# Mutations in a minibinder against a bacterial SDR family oxidoreductase

The starting design was a helical, 93-residue minibinder that sat on a largely hydrophobic patch of a bacterial SDR family oxidoreductase. All structures and binding changes here were computed, not measured.

Target sequence: MRVLIIGASRGLGFELVHHALEQNHHVTAFARTPDSLEVRHDRLTIVKGDVLDSNSVQQVMENQEAVFTCVGTKFTFSPVTLFSEGMKNVLAAMNAKGVKRLVAITGIGAGDSRGHGGFLFDRLFQPTLVKTIYEDKDREEELIKESTVDWTIVRPGMLTKDELKGNYQVFTDLTGVTAGYISRYEVSDFMLAQLTSTDYLKKTPLICRLAT

Starting design: ENLLEVLKEFFRKNKGLSIEDFFENLYKQFKEFMKFMGFELSEEELTENFVRMMSMISKSEKIMETLLEIFKDIMSEEEYEKLKKKAEEFFNQ

The two are predicted to dock like this:
């Protein structure tokens, strides 16, 4: 498939680019600083741009069949609008170019996954350190849910550098769930599976191991 | 709202630790959290942000003094003086 990956240069987006190419997709990798992508591939197009620049997002959306968003931010206590304002541009471009499929990343603690990150996350870190980041992730989720696109909002648990494969679970009912670890490979695997599955269409799956 | 109550509950779950060991354990978990969130912070930035988080929980001089004594033993004198100055700024906010 022809897929657009927004936030592609580092972390999960970088993993997703590699994983999508391994599955023989035609990948457009969109990032502010694409130089960290040291991949050359016949099916890879690298586009430098900013999700906050509506014209850049409109141009890169042309002829895409699906969109992945893996936007990240630096740590800050200041108000955050990157996720919500970026998503406004993505949704507008999808509508203008007739692109229907969106698979977006937010994370444990967003929306109704709040309260499922464990004691310190729920009671200390989210209401202090990452409060403003998660307020904006919540705004992003509401924009997606109010849209007409065929969306899935993926909420990974605690990302680990460990090379974990195939041992994670998917939760849509969070009763009794406390999120544990998941690898970037496992998240990218799940995200790419959404290109051909309707199981989580208009759902917000939490993907992780159970915390011990 | 009741961030001090969160700290008290965390104390109860860690019953038997010295005050120093308790804060060292909390700082360790804070660092793991920041790492899992993908934030690439220096040790100086980590200590500053930890102290800032703690000042949001409580304006207690005793808690802040305890934290500074813990950090004094694990960093250079220059780094410690910078941290101490930042802690005073956060405490006065």
């Amino acid at each position: 498939m022809r897929v657009l990956i927004i936030g592609a240069s580092r972390g999960l987006g970088f993993e997703l680019v590699h994983h999508a190419l391994e599955q023989n997709h035609h990948v457009t990798a969109f990032a502010r600083t694409p130089d960290s992508l040291e991949v050359r591939h016949d099916r890879l197009t690298i586009v430098k741009g900013d999700v906050l620049d509506s014209n850049s997002v409109q141009q890169v959306m042309e002829n895409q069949e699906a969109v992945f968003t893996c936007v990240g931010t630096k740590f800050t206590f200041s108000p955050v609008t990157l996720f919500s304002e970026g998503m406004k541009n993505v949704l507008a471009a999808m509508n203008a170019k007739g692109v229907k499929r969106l698979v977006a990343i937010t994370g444990i603690g967003a929306g109704d996954s709040r309260g499922h990150g464990g004691f310190l996350f729920d009671r200390l870190f989210q209401p202090t350190l990452v409060k403003t980041i998660y307020e904006d992730k919540d705004r992003e989720e509401e924009l997606i849910k109010e849209s007409t696109v065929d969306w899935t909002i993926v909420r990974p648990g605690m990302l680990t550098k460990d090379e974990l494969k195939g041992n994670y679970q998917v939760f849509t009912d969070l009763t009794g769930v406390t999120a544990g670890y998941i690898s970037r490979y496992e998240v990218s695997d799940f995200m790419l599976a959404q290109l051909t599955s309707t199981d989580y269409l208009k759902k917000t799956p939490l993907i992780c191991r159970l915390a011990t | 709202e009741n961030l001090l109550e969160v700290l008290k509950e965390f104390f109860r779950k860690n019953k038997g630790l010295s005050i120093e060991d308790f804060f060292e354990n909390l700082y360790k978990q804070f660092k793991e959290f920041m790492k899992f969130m993908g934030f690439e912070l220096s040790e100086e930035e980590l200590t500053e942000n930890f102290v800032r988080m703690m000042s949001m929980i409580s304006k207690s001089e005793k808690i802040m003094e305890t934290l500074l004594e813990i950090f004094k033993d694990i960093m250079s004198e220059e780094e410690y003086e910078k941290l101490k100055k930042k802690a005073e700024e956060f405490f006065n906010q």

The binder's first helix lay against target Phe119, Leu120 and Arg123, its second covered target Phe121, Phe125 and Leu129, and its third reached target Phe75, Phe77 and Thr128. In the loop after the second helix, binder Phe39 nestled among target Lys74, Phe75, Val130 and Ile133.

## Trial 1: valine in place of Asn49

With valine here, predicted target engagement was comparable to the starting design's. Valine kept asparagine's contact with target Phe75 and added Phe77. Losses elsewhere, including binder Glu9's salt bridge to target Arg123, may have offset this. The start remained the working design.

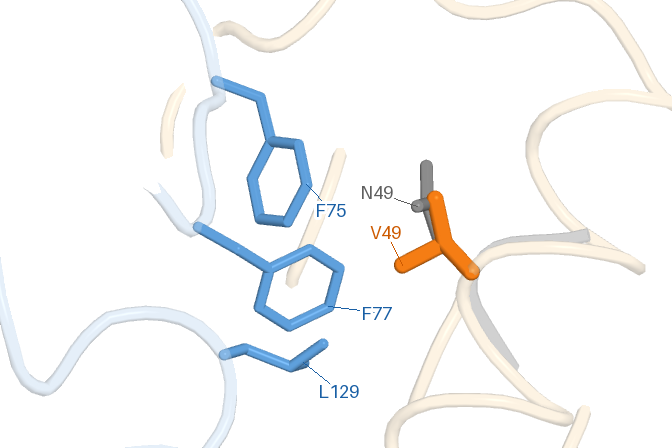
Valine (orange) in place of Asn49 (gray), with target Phe75, Phe77 and Leu129 (blue). The close-ups each come from a single predicted structure, whose polar contacts are dashed; the description keeps to bonds found in a majority of the models.

## Trial 2: aspartate in place of Glu40

Aspartate was computed to be unfavorable for binding and was dropped. Glutamate had formed a salt bridge with target Arg10, whereas aspartate held no lasting contact, probably because its shorter side chain lacked the reach.

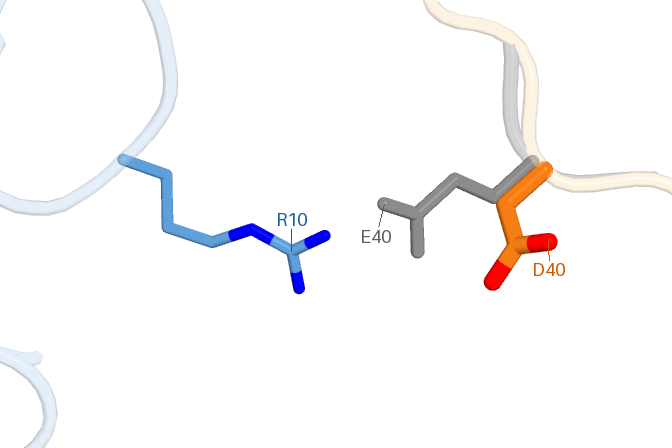
Aspartate in place of Glu40, with target Arg10.

## Trial 3: lysine in place of Met64

The lysine variant was predicted to bind far more tightly and became the working design. Neither residue, on the fourth helix, touched the target consistently. Binder Phe36 gained target Met158 and binder Leu41 gained target Phe75, while other contacts lapsed. These shifts did not readily explain so large a gain.

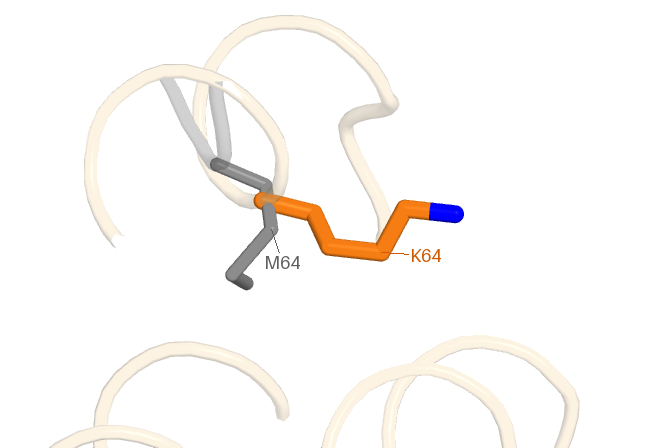
Lysine in place of Met64, with no target residue near enough to draw.

## Trial 4: alanine in place of Val6

Alanine greatly weakened predicted binding and was discarded. It kept valine's contact with target Phe119 but lost Arg123, and binder Glu9's salt bridge also broke. In this version of the binder, valine may have helped seat the first helix.

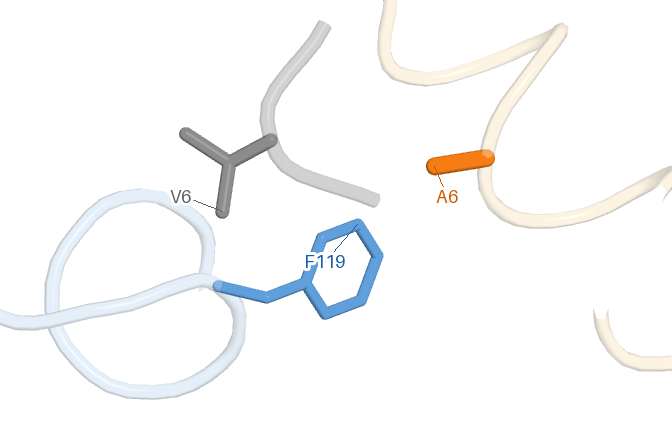
Alanine in place of Val6 beside target Phe119, with the old binder laid onto the new pose.

## Trial 5: tyrosine in place of Phe36

Tyrosine left modelled engagement comparable to the working design's and was not kept. This second-helix position traded target Met158 and Leu159 for packing and a hydrogen bond with target Tyr181, apparently an even exchange.

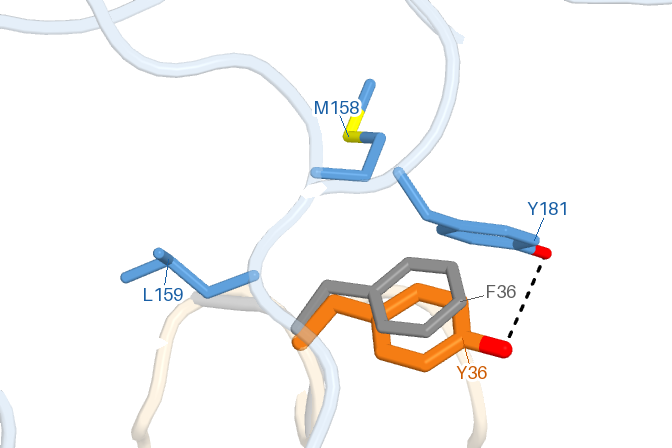
Tyrosine in place of Phe36, with target Met158, Leu159 and Tyr181.

## Trial 6: isoleucine in place of Glu9

The computed effect was strongly unfavorable, so glutamate stayed. Isoleucine still touched target Phe119 but had no charge to pair with target Arg123. That may have contributed, although the same salt bridge had vanished without net cost in trial 1.

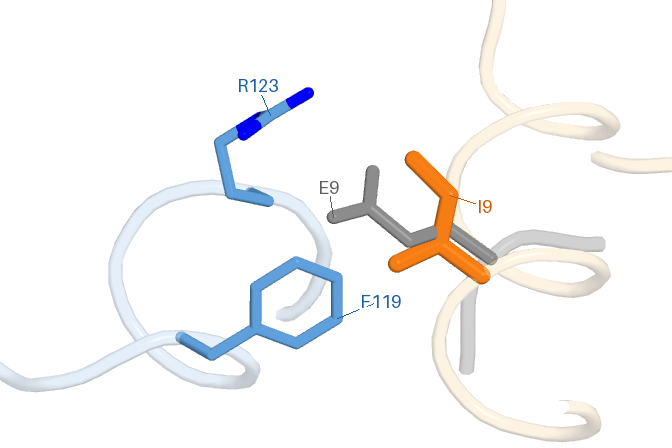
Isoleucine in place of Glu9, with target Phe119 and Arg123.

## Trial 7: serine in place of Val6, proline in place of Phe39, phenylalanine in place of Asn49 and Ile57

This combination was predicted to bind far more loosely and was dropped. It altered residues that had touched target Phe119, Phe75 and Leu124, among others. The variant could not be placed reliably, and no single mutation could be blamed.

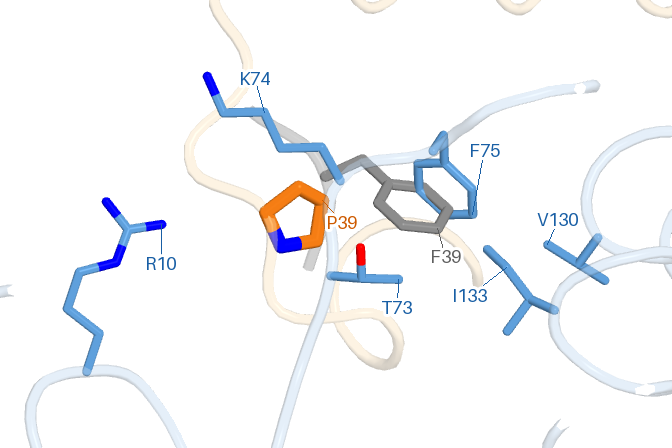
Proline in place of Phe39, with target residues including Lys74, Phe75, Val130 and Ile133.

## Trial 8: isoleucine in place of Phe39

Isoleucine sharply weakened modelled binding and was rejected. Phenylalanine had spanned target Lys74, Phe75, Val130 and Ile133, while isoleucine reached only Phe75. The broad ring seemed better suited to bridging the target's loop and helix.

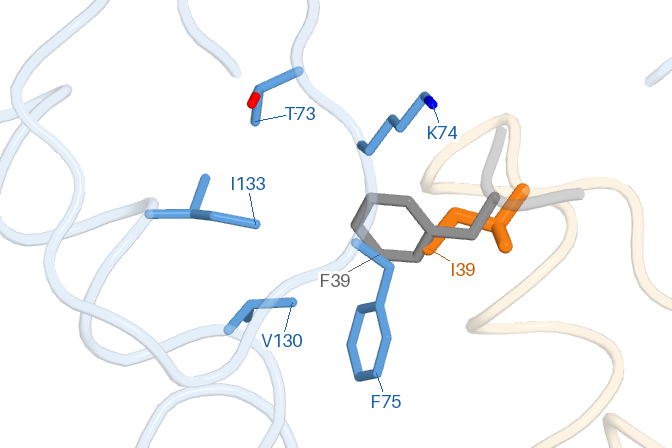
Isoleucine in place of Phe39, with target Thr73, Lys74, Phe75, Val130 and Ile133.

## Trial 9: phenylalanine in place of Arg52

Predicted engagement was greatly reduced, so arginine stayed. Both side chains rested on target Phe77, leaving no local explanation. Farther away, binder Leu3 lost target Pro127 and binder Glu9 lost its salt bridge, suggesting a shift in seating.

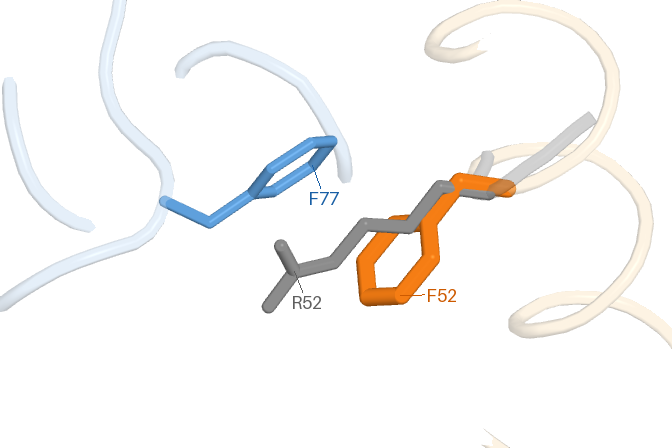
Phenylalanine in place of Arg52, with target Phe77.

## Trial 10: valine in place of Phe30

Valine was computed to be favorable for binding and joined the working design. Like phenylalanine, it touched target Phe125 and Leu129. Binder Met34 gained target Leu129, while binder Leu26 eased off target Leu120 and binder Phe39 lost target Val130. The smaller side chain may have let the second helix settle better.

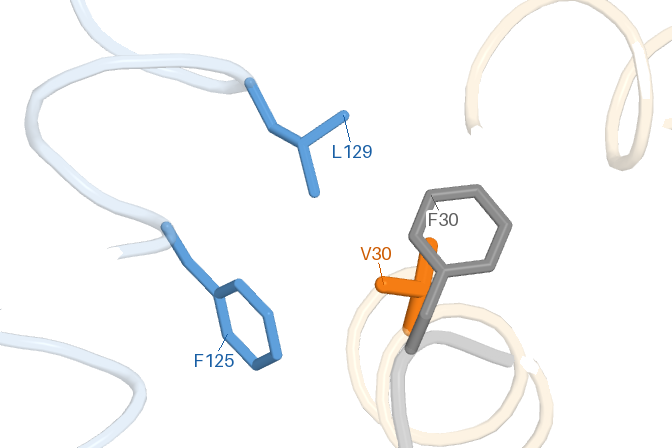
Valine in place of Phe30, with target Phe125 and Leu129.

## Trial 11: tyrosine in place of Phe10, methionine in place of Lys13, glutamate in place of Gln29, leucine in place of Phe36

This set was predicted to bind more tightly and was carried forward. Methionine lay against target Phe119, which lysine had only grazed, plausibly giving that ring a more hydrophobic partner. Binder position 36 switched from target Met158 to Tyr181, positions 10 and 29 kept their partners, and binder Met37 lost target Tyr134. No mutation's individual share was isolated.

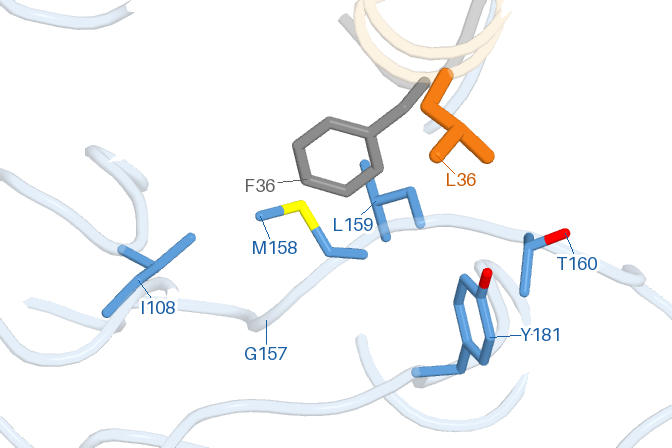
Leucine in place of Phe36, with target residues including Met158, Leu159 and Tyr181.

## Trial 12: valine in place of Leu7, tyrosine in place of Phe33 and Met34, arginine in place of Glu40

These mutations greatly weakened predicted binding and were discarded. Binder position 33 lost target Leu129 and Val130, and arginine forfeited the salt bridge to the like-charged target Arg10. Either loss could have mattered. Binder position 34 kept its partners, and valine made fuller contact with target Leu124.

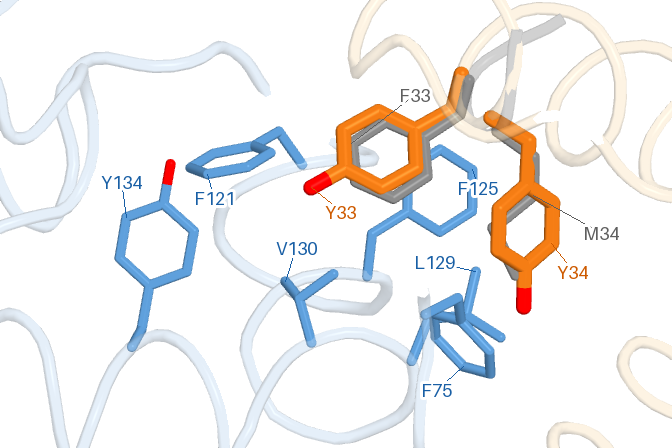
Tyrosine in place of Phe33 and Met34, with target residues including Phe75, Phe121, Phe125 and Leu129.

## Trial 13: tryptophan in place of Phe11

Modelled engagement was comparable to the working design's, and tryptophan was not adopted. Neither ring made persistent target contact from this first-helix position.

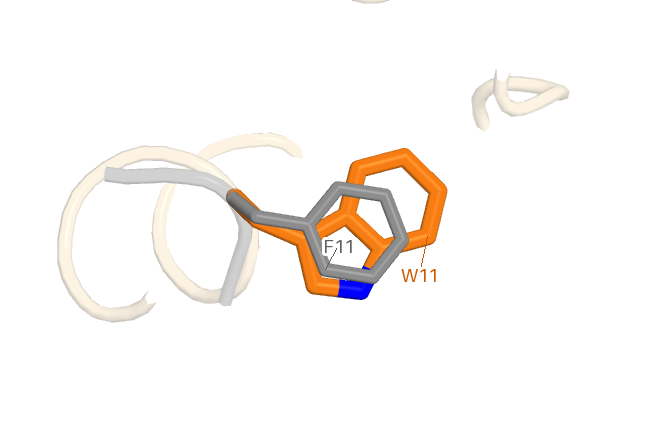
Tryptophan in place of Phe11, with no target residue close enough to show.

## Trial 14: leucine in place of Met34

The computed effect was neutral, and methionine stayed. Leucine retained target Phe75 but lost Leu129, suggesting that the latter contact was dispensable here.

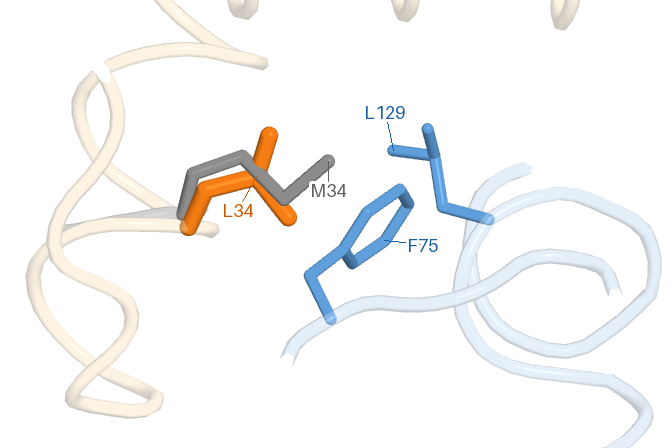
Leucine in place of Met34, with target Phe75 and Leu129.

## Trial 15: tryptophan in place of Leu3, tyrosine in place of Phe33, isoleucine in place of Leu36, phenylalanine in place of Asn49

This variant was expected to bind far more loosely and was rejected. The replaced residues had touched target Pro127, Phe125, Tyr181 and Phe75, among others. No dependable arrangement emerged, so the cause remained unresolved.

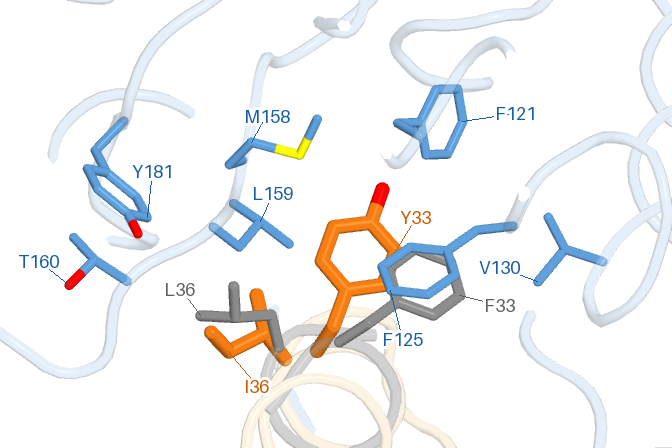
Tyrosine in place of Phe33 and isoleucine in place of Leu36, with target residues including Phe121, Phe125 and Tyr181.

## Trial 16: aspartate in place of Glu5

Aspartate had no appreciable effect on predicted binding and was not kept. It preserved the charge at a first-helix position where neither residue engaged the target steadily.

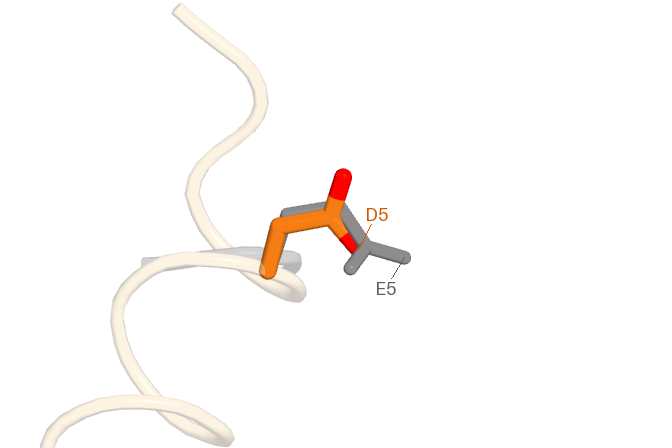
Aspartate in place of Glu5, with no target residue within drawing range.

## Trial 17: alanine in place of Val6

This time alanine left predicted engagement comparable to the working design's, and valine stayed. Alanine lost target Phe119 but held Arg123 and Leu124, while binder Leu3 gained target Thr128. Unlike in trial 4, binder Glu9's salt bridge survived. The intervening mutations may have made the helix less dependent on valine.

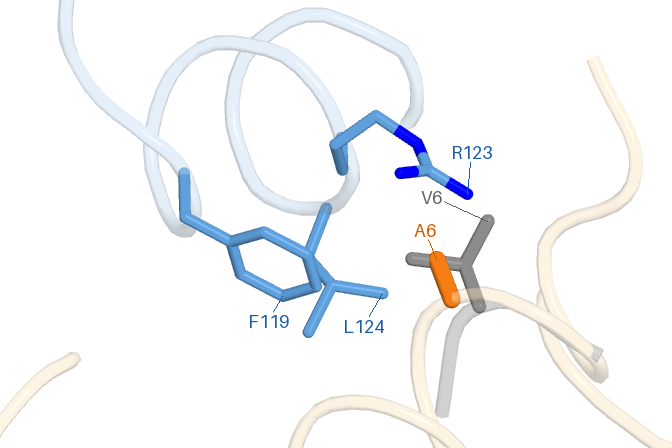
Alanine in place of Val6, with target Phe119, Arg123 and Leu124.

## Trial 18: lysine in place of Leu26

Lysine was computed to be strongly unfavorable and was dropped. Leucine had only brushed target Leu120 and Phe125, yet the variant had no trustworthy placement. A charge in these hydrophobic surroundings may have disturbed the interface or the binder's own packing.

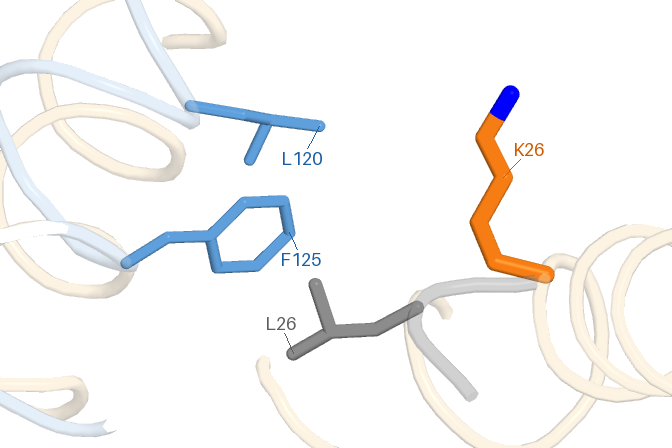
Lysine in place of Leu26 near target Leu120 and Phe125, with the variant laid onto the earlier design's pose.

## The final design

The best design came from trial 11 and also carried lysine in place of Met64 and valine in place of Phe30. Its interface was confidently modelled, and its predicted binding was far better than the start's.

Final sequence: ENLLEVLKEYFRMNKGLSIEDFFENLYKEVKEFMKLMGFELSEEELTENFVRMMSMISKSEKIKETLLEIFKDIMSEEEYEKLKKKAEEFFNQ

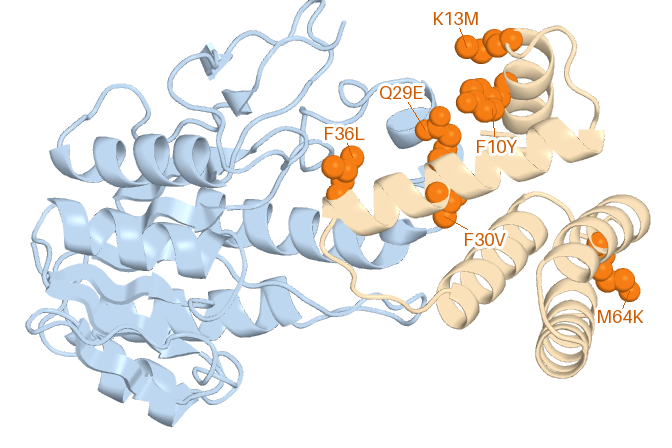
The final complex, with the target pale blue, the binder pale orange and side chains that differ from the start as orange spheres.

## What this target wanted from a binder

The predictions favored broad hydrophobic coverage. Binder Val6, Tyr10 and Met13 covered target Phe119, binder Val30 and Phe33 covered target Phe125 and Leu129, and binder Met53 and Met56 met target Thr128. Preferred size depended on the site: valine outdid phenylalanine at binder position 30, whereas phenylalanine far outdid isoleucine at 39. Binder positions 34 and 36 tolerated similar side chains.

Among the binder's charged residues, the predictions favored glutamates at 9 and 40, facing target Arg123 and Arg10, along with arginine at 52 and, away from the interface, lysine at 64. They argued against shortening binder Glu40, making its Glu9 or Arg52 hydrophobic, or putting lysine at 26. Tyrosine at binder position 33 and phenylalanine at 49 remained suspect, having appeared only in combinations with much weaker predicted binding.